# Designing a nanobody against anaerobic ribonucleoside-triphosphate reductase activating protein

The target is a bacterial anaerobic ribonucleoside-triphosphate reductase activating protein.

Target sequence: MRIGGFQALTLSDYPGHLAAIVFTQGCNFRCPFCHNGPLLPLDRPTAELVDEGLVVDALQSRAAFLDGVVITGGEPTLQEDLRAFIEQIRAMRLKVKLDTNGSRPDVLADLLAGHLLDCVAMDIKAPFARYPQLTGVDAPVEAIRDSIARLAAGGTPCEFRTTFVPPLLSKHDLDEIRSYLPDGARHTVQAFLADNALDASLRSATGMAPEPPEDTPHHLDWYSGE

Starting nanobody: DVQLVESGGGLVNPGGSLRLSCAASGRTISAFAFGWFRQAPGKEREFVVAISQSGVTDDAVSLEGRFTISRDNAKNTVYLQINSLRPEDTAVYYCASFLFVPPNHGPSADAALYWGQGTLVTVSS

Backbone model:
């Protein structure tokens, strides 16, 4: 595992659970609103990364206290040893929540078939036609559709999440995103946090993080620790 | 396991300087980041300053650069230099270790792996 960050306890990233959080290094998206810019590079030197052995030791020593582990960061499904790492965590009798952008439905399907995940949170970045603008890349929209379908087939608790970025998204865009999801699917709209946005124009343009729509729970990124 | 022991606290005059030490045992500190926190009577524990494994520092903006963290990996020790001491700096100061310090923000106290017992700094008024 290439690990760019670790927090020994989070109270917000796995609701109803005491959890540690692992931030994987490397992402295949370049979202302008990304608050985890240091986690995006795939080629960050290993000497700058967190030692996986120290993370495993920290989890092991806290396994009786914790309920689970959140695996997030850049994009965890890019890690070729993700399954083996999840199996180590589960051997400690800890639950696993996976945060993903849904670009690797093959990896997601393998983990779901193995019953290795206790919860999945999948980001839906934009209406499909606007995915390049919100992901900063030529994103694999058909892969995103496939991941939605696999999670909608059930068996594992899941939620779909959209960061509301008013310069880039409107309320009508949120309605279109909801139309992709099966009836009764949980869709959470998250507040945009401007301070460390990857795109500098979003930092200056907003001045303050805009309020999400009134039906939106606030969600903390790993960076704020709240 | 890592054990952290703070020392160097005491009574100081306003405008003075003080150097706190955080001695680590059980493991070398080279793989860890560190932070100093403080807790004044009746207040929440607050972030003061942090240092990464590579020596990159980050401090609380409200403290106006009066607090400087350093590390000596050969001595397995982390330091806090406090300058231009004010009565409002009176607090118990805690050393904490981390595997990661986020850029542009201090680490959350909840993210700490190990804590010291604290050392009291009193600035006379």
């Amino acid at each position: 595992m290439r690990i760019g960050g670790f927090q020994a306890l989070t109270l917000s990233d796995y609701p109803g659970h005491l959890a540690a959080i692992v931030f994987t290094q490397g992402c295949n998206f370049r979202c302008p609103f990304c608050h985890n810019g240091p986690l995006l590079p795939l080629d960050r030197p290993t000497a700058e990364l967190v030692d996986e052995g120290l993370v495993v030791d920290a989890l092991q020593s806290r396994a009786a206290f914790l309920d689970g582990v959140v695996i997030t960061g850049g994009e965890p499904t890019l890690q070729e040893d993700l399954r083996a790492f999840i199996e180590q965590i589960r051997a400690m009798r800890l639950k696993v929540k996976l945060d993903t952008n849904g670009s690797r439905p093959d990896v997601l399907a393998d983990l779901l078939a193995g019953h290795l995940l206790d919860c999945v949170a999948m980001d839906i970045k934009a209406p499909f036609a606007r995915y390049p603008q919100l992901t900063g890349v030529d994103a694999p929209v058909e892969a995103i559709r496939d991941s939605i379908a696999r999670l909608a087939a059930g068996g594992t608790p899941c939620e779909f999440r959209t960061t509301f970025v008013p310069p880039l998204l409107s309320k009508h865009d949120l309605d279109e995103i909801r139309s992709y999801l099966p009836d009764g699917a949980r869709h959470t709209v998250q507040a945009f946090l401007a301070d460390n946005a990857l795109d500098a124009s979003l930092r200056s343009a907003t001045g303050m993080a805009p309020e999400p729509p009134e039906d939106t729970p606030h969600h903390l990124d790993w960076y704020s620790g709240e | 396991d890592v054990q952290l022991v703070e020392s160097g606290g005491g009574l100081v005059n306003p405008g003075g300087s003080l150097r706190l030490s955080c001695a680590a045992s059980g493991r070398t500190i080279s793989a860890f980041a560190f932070g100093w926190f403080r807790q004044a009577p009746g207040k929440e524990r607050e972030f003061v300053v942090a240092i990464s494994q590579s020596g990159v520092t980050d401090d609380a903006v409200s403290l106006e650069g009066r607090f400087t963290i350093s590390r000596d990996n050969a001595k397995n020790t982390v330091y806090l230099q406090i300058n231009s001491l004010r009565p409002e700096d009176t607090a118990v100061y805690y050393c904490a270790s981390f595997l990661f310090v986020p850029p542009n923000h201090g680490p959350s106290a909840d993210a700490a792996l190990y804590w010291g017992q604290g050392t009291l700094v009193t600035v006379s008024s």

None of these nanobodies has been made or assayed, so every structure and outcome is a computed prediction.

## The binder's CDR1 and CDR3 loops

What do R27S in CDR1 and P103R, H105E and S108V in CDR3 do, with residues numbered sequentially along each chain?

Result: Predicted affinity falls. Neither this candidate nor the starting design settles reliably on the target, so contacts cannot explain the difference. The starting design remains the reference, the best design so far, on which each candidate is built.

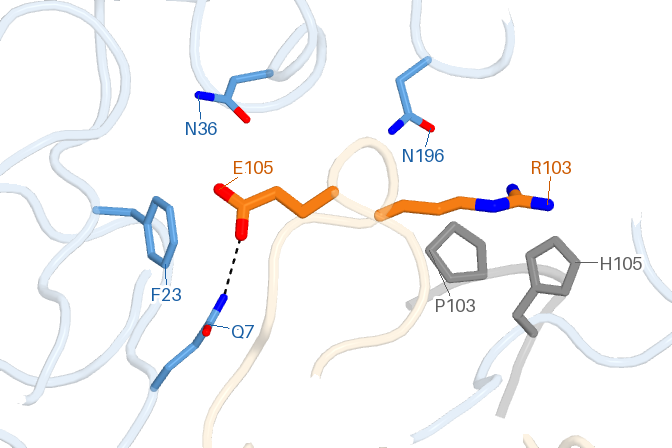
H105E and P103R near target Q7, F23, N36 and N196, with the old binder laid onto the new pose; old side chains are gray, new ones orange and target residues blue. Only one of the repeated predictions is pictured each time, with dashes for its possible hydrogen bonds; the description keeps to bonds found in a majority of the models.

What about A31R in CDR1 with P102F and A111F in CDR3?

Result: Predicted affinity rises sharply, and this candidate becomes the reference. A defined pose appears, in which binder R31 forms a salt bridge with target D51, and binder F111 rests against target Q7 and F23. Binder F102 only grazes target P38. The charge pair and the aromatic packing are plausible anchors, though no mutation is tested alone.

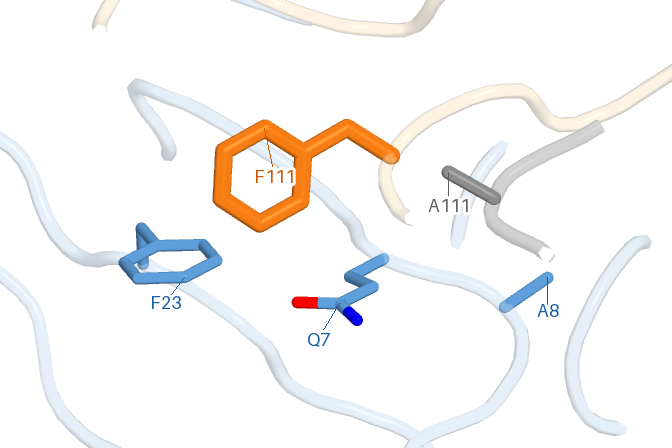
A111F beside target Q7, A8 and F23.

## CDR2 and the target's A47 to L49 stretch

How does the binder fare with Q53K in CDR2 and N104D and H105R in CDR3?

Result: It is a far poorer predicted binder, and the reference stands. Binder Q53 hydrogen-bonds to the backbone of target A47, E48 and L49 in the reference, while binder N104 and H105 make no lasting contact. The candidate has no dependable pose, leaving the cause unclear.

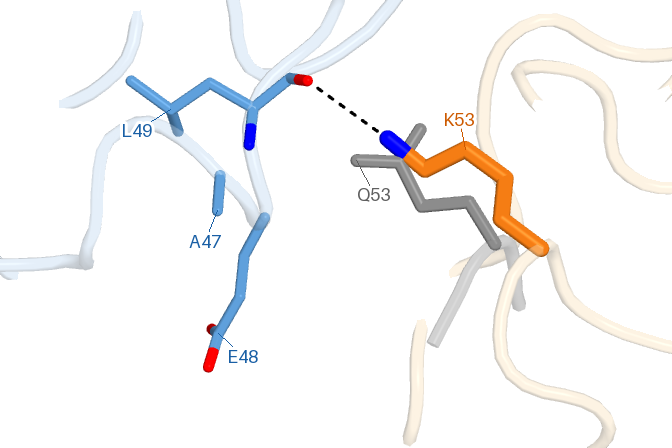
Q53K beside target A47, E48 and L49.

What if Q53K comes with F32L in CDR1 and F100I in CDR3?

Result: Predicted affinity rises, and all three mutations carry forward. Binder K53 keeps hydrogen bonds to the backbone of target A47 and L49 and lies against E48. Lysine, like glutamine, can donate to backbone carbonyls, and it is evidently tolerated here.

Binder L32 has less contact with target L54 than F32 does. Binder position 100 trades target G5 and F23 for W222, and its neighbor L99 gains contact with target V55. CDR3 may fit better with the smaller isoleucine, but the credit belongs to the whole set.

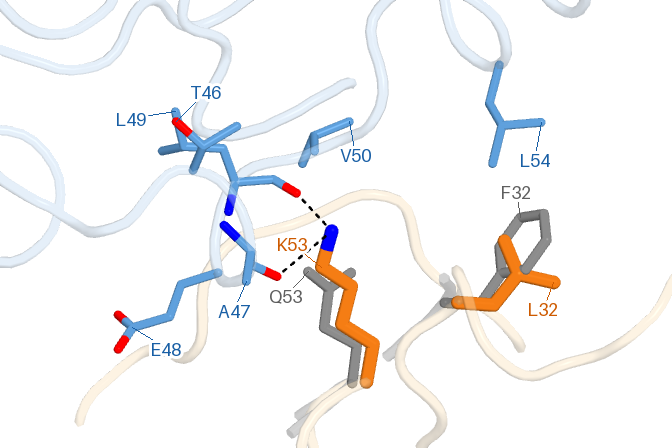
Q53K and F32L with target T46 through V50 and L54.

What follows from R27N in CDR1, K53D in CDR2 and G106A in CDR3?

Result: Predicted affinity falls steeply, so none is kept. The candidate cannot be placed with confidence. In the reference, binder R27 leans on target L54, and binder G106 brushes target Y223. Aspartate at binder position 53 cannot donate lysine's hydrogen bonds and may be repelled by target E48.

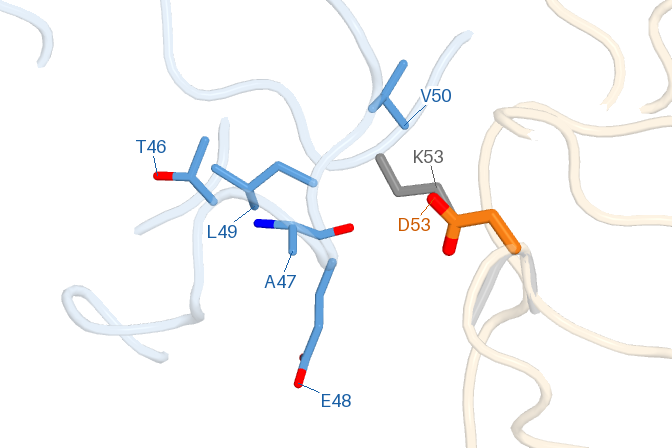
K53D laid onto the reference pose, near target T46 through V50.

## CDR3 and the target's strands

How do L32Y in CDR1 and I100G, H105Y and F111S in CDR3 affect the design?

Result: The candidate is a much poorer predicted binder and is set aside. Binder S111 keeps target Q7 but loses F23 and W222, while binder G100 gives up target W222 for a faint touch on V50. The pose shifts, separating binder R27 from target L54 and costing binder K53 its contacts with target A47 and E48.

There are gains too. Binder Y32 sits against target L54, and binder F102 against target G4, G5 and P38. Binder Y105 contacts target P38 and N196, with a hydrogen bond to the H35 backbone replacing the one to N196. These apparently cannot offset the lost contacts.

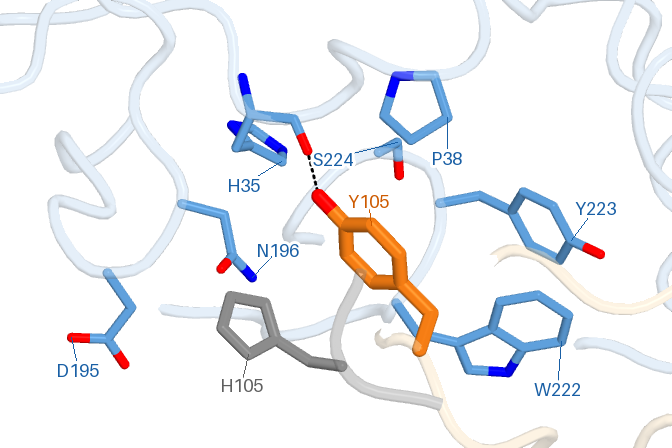
H105Y among target H35, P38, D195, N196 and W222 through S224.

What happens with the conservative CDR3 mutations I100L, F111L and Y114F?

Result: There is a large fall in predicted affinity, and the reference holds. No reliable pose remains. In the reference, binder I100 and F111 both meet target W222, whereas binder Y114 only skims target R62. Leucine is hydrophobic but lacks isoleucine's branching pattern and phenylalanine's flat ring, so shape may matter here.

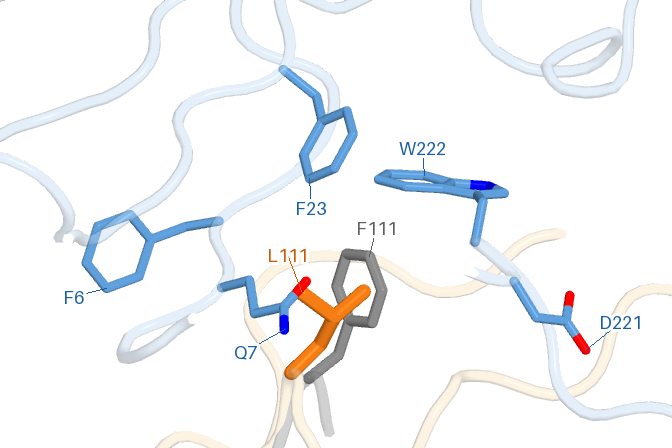
F111L laid onto the reference pose, near target F6, Q7, F23, D221 and W222.

Where does K53I in CDR2 lead when combined with L99R, S108D and L113R in CDR3?

Result: Predicted affinity drops far below that of the reference, which stays. The pose becomes uncertain. In the reference, binder L99 makes a backbone-to-backbone hydrogen bond with target F6 and nestles among F6, V50, L54 and V55. Binder L113 also covers target F6. Charged arginines probably suit this oily patch badly, and isoleucine removes the side-chain donor at binder position 53.

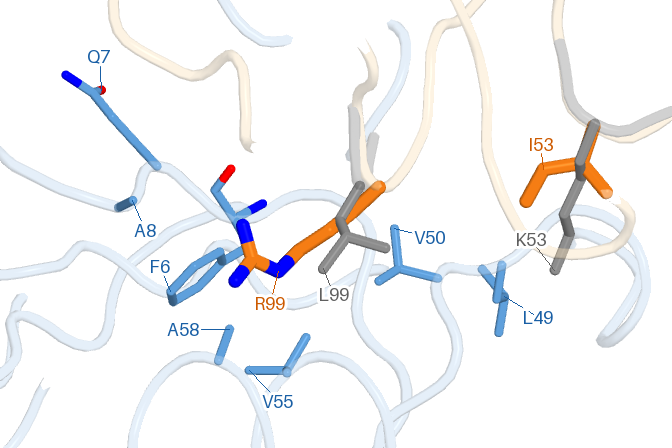
L99R and K53I laid onto the reference pose, with target F6 through A8, L49, V50, V55 and A58.

What is the effect of K53D together with L99F, I100V and F111L?

Result: This is a far poorer predicted binder, and it is dropped. It finds no convincing pose. The three CDR3 positions remain hydrophobic but change size, which could crowd the site beside target F6 and loosen the fit at W222. K53D, shared with an earlier losing candidate, could equally be responsible.

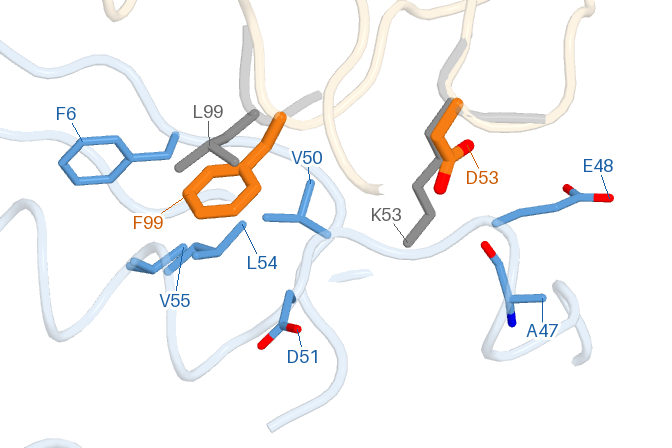
L99F and K53D laid onto the reference pose, with target F6, A47, E48, V50, D51, L54 and V55.

How does the design respond to G106A, D110N and Y114F in CDR3?

Result: Predicted affinity falls heavily, leaving the reference unchanged. The original residues make only glancing contact with target Y223, Q7 and R62, respectively, yet the candidate loses its defined pose. The contacts do not explain this. One possibility is that the loop needs glycine's backbone freedom at position 106.

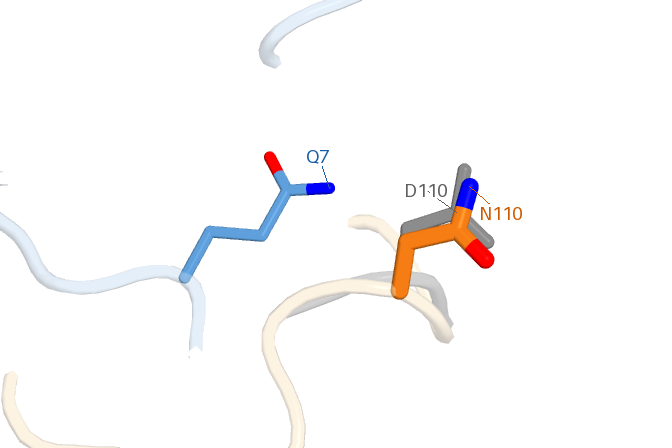
D110N laid onto the reference pose, beside target Q7.

What comes of R31A in CDR1 with L99F and P103R in CDR3?

Result: The candidate is a much poorer predicted binder and is not kept. Its placement is unreliable. Alanine cannot form binder R31's salt bridge with target D51, and phenylalanine may be too bulky for binder L99's site. Replacing binder P103 also removes a rigid ring that rests on target Y223. Any of these could contribute.

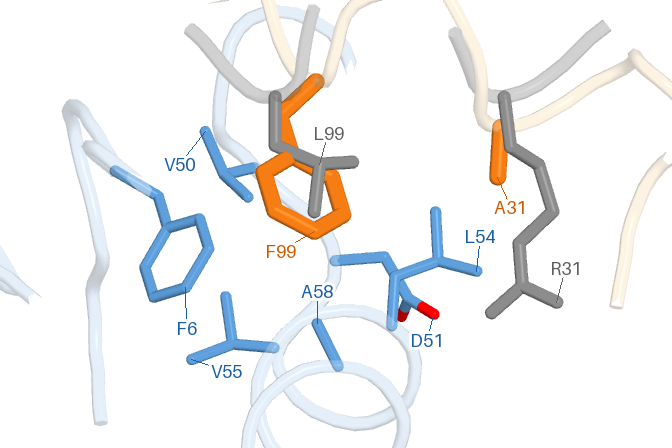
L99F and R31A with target F6, V50, D51, L54, V55 and A58.

What do L32F in CDR1 and I100T and S108E in CDR3 bring?

Result: Predicted affinity falls a long way, and the reference is retained. Binder F32 regains fuller contact with target L54. Binder T100 leaves target W222 to contact G5 and hydrogen-bond to the F6 backbone, and binder position 108 loses its light touch on target W222.

As the pose shifts, binder P103 reaches target P38, but two backbone-to-backbone hydrogen bonds disappear: binder L99 with target F6, and binder V101 with target G4. Losing this strand-like pairing may outweigh the new contacts.

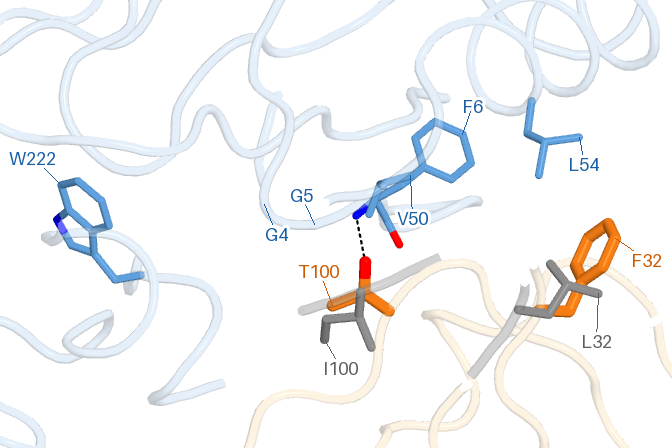
I100T and L32F with target G4 through F6, V50, L54 and W222.

## CDR3 around target N196 and W222

What if I100T is joined by N104S, P107L and L113M, all in CDR3?

Result: The outcome is a far poorer predicted binder, so nothing carries forward. No trustworthy pose emerges. In the reference, binder N104 grazes target P38, binder P107 has no steady partner, and binder L113 contacts target F6. Both candidates with I100T fare badly, suggesting that a polar group is unwelcome there, though losing proline could also loosen the loop.

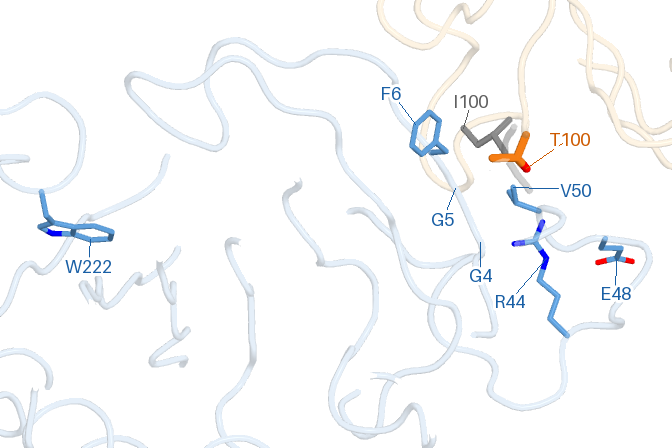
I100T with target G4 through F6, R44, E48, V50 and W222.

How do H105L, P107N, S108W and L113Q in CDR3 perform?

Result: Predicted affinity falls sharply, and the reference stays. The candidate's position on the target is unresolved. Leucine cannot reproduce binder H105's hydrogen bond to target N196, and glutamine offers target F6 a more polar neighbor than binder L113. Tryptophan may also crowd target W222, which binder S108 only just reaches.

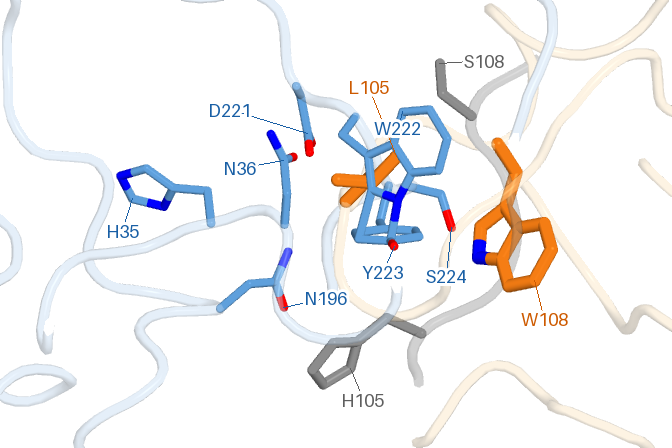
H105L and S108W laid onto the reference pose, near target H35, N36, N196 and D221 through S224.

What happens with L32F and A33S in CDR1 and H105R and D110S in CDR3?

Result: The candidate is a better predicted binder and becomes the reference. Binder F32 lies more fully against target L54, and binder R105 preserves a hydrogen bond to target N196. Binder S33 has no steady contact, and binder S110 only brushes target Q7, like the residues they replace. The fuller packing may help, but L32F and H105R each also appear in a losing candidate, so neither guarantees a gain.

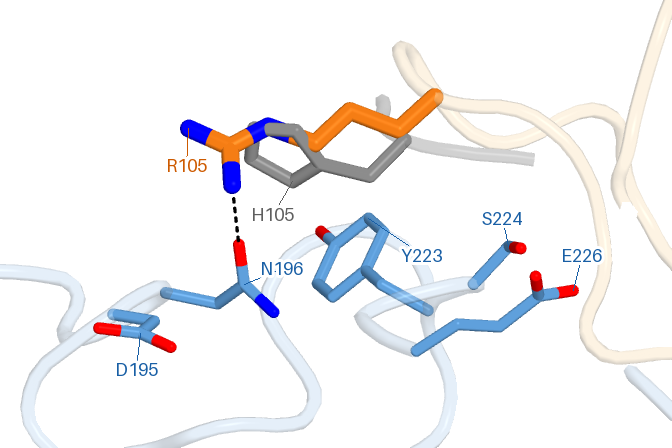
H105R among target D195, N196, Y223, S224 and E226.

## The whole interface

This last candidate is the best overall and a far better predicted binder than the start, with a confidently modelled interface. It carries A31R, A33S, Q53K, F100I, P102F, H105R, D110S and A111F.

Final nanobody: DVQLVESGGGLVNPGGSLRLSCAASGRTISRFSFGWFRQAPGKEREFVVAISKSGVTDDAVSLEGRFTISRDNAKNTVYLQINSLRPEDTAVYYCASFLIVFPNRGPSASFALYWGQGTLVTVSS

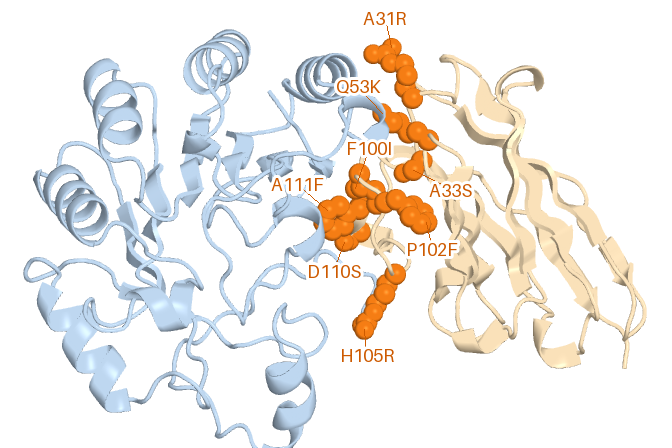
The final complex, with the target pale blue, the binder pale orange and side chains that differ from the start as orange spheres.

The predictions favor a CDR3 that pairs its backbone with the target's strand, binder L99 with target F6 and binder V101 with target G4. Around this pairing they favor closely fitted hydrophobic side chains: leucines at 99 and 113 against target F6, isoleucine at 100 against target G5 and W222, and phenylalanine at 111 against target Q7, F23 and W222. Binder P103 rests on target Y223, and binder G106 makes a backbone hydrogen bond with target S224.

Beyond that core, they favor positive charges and hydrogen-bond donors. Binder R27 and R31 form salt bridges with target D57 and D51, respectively, and join binder F32 around target L54. Binder K53 bonds to the backbone of target A47 and L49, and binder R105 to target N196.

Because mutations always come in groups, what to avoid is an inference. The predictions disfavor acidic or hydrophobic residues at binder position 53, charge or extra bulk at 99, small or polar residues at 100, and loss of the ring at 111. Even mild substitutions in CDR3, including at lightly contacting positions, can accompany a large fall in predicted affinity.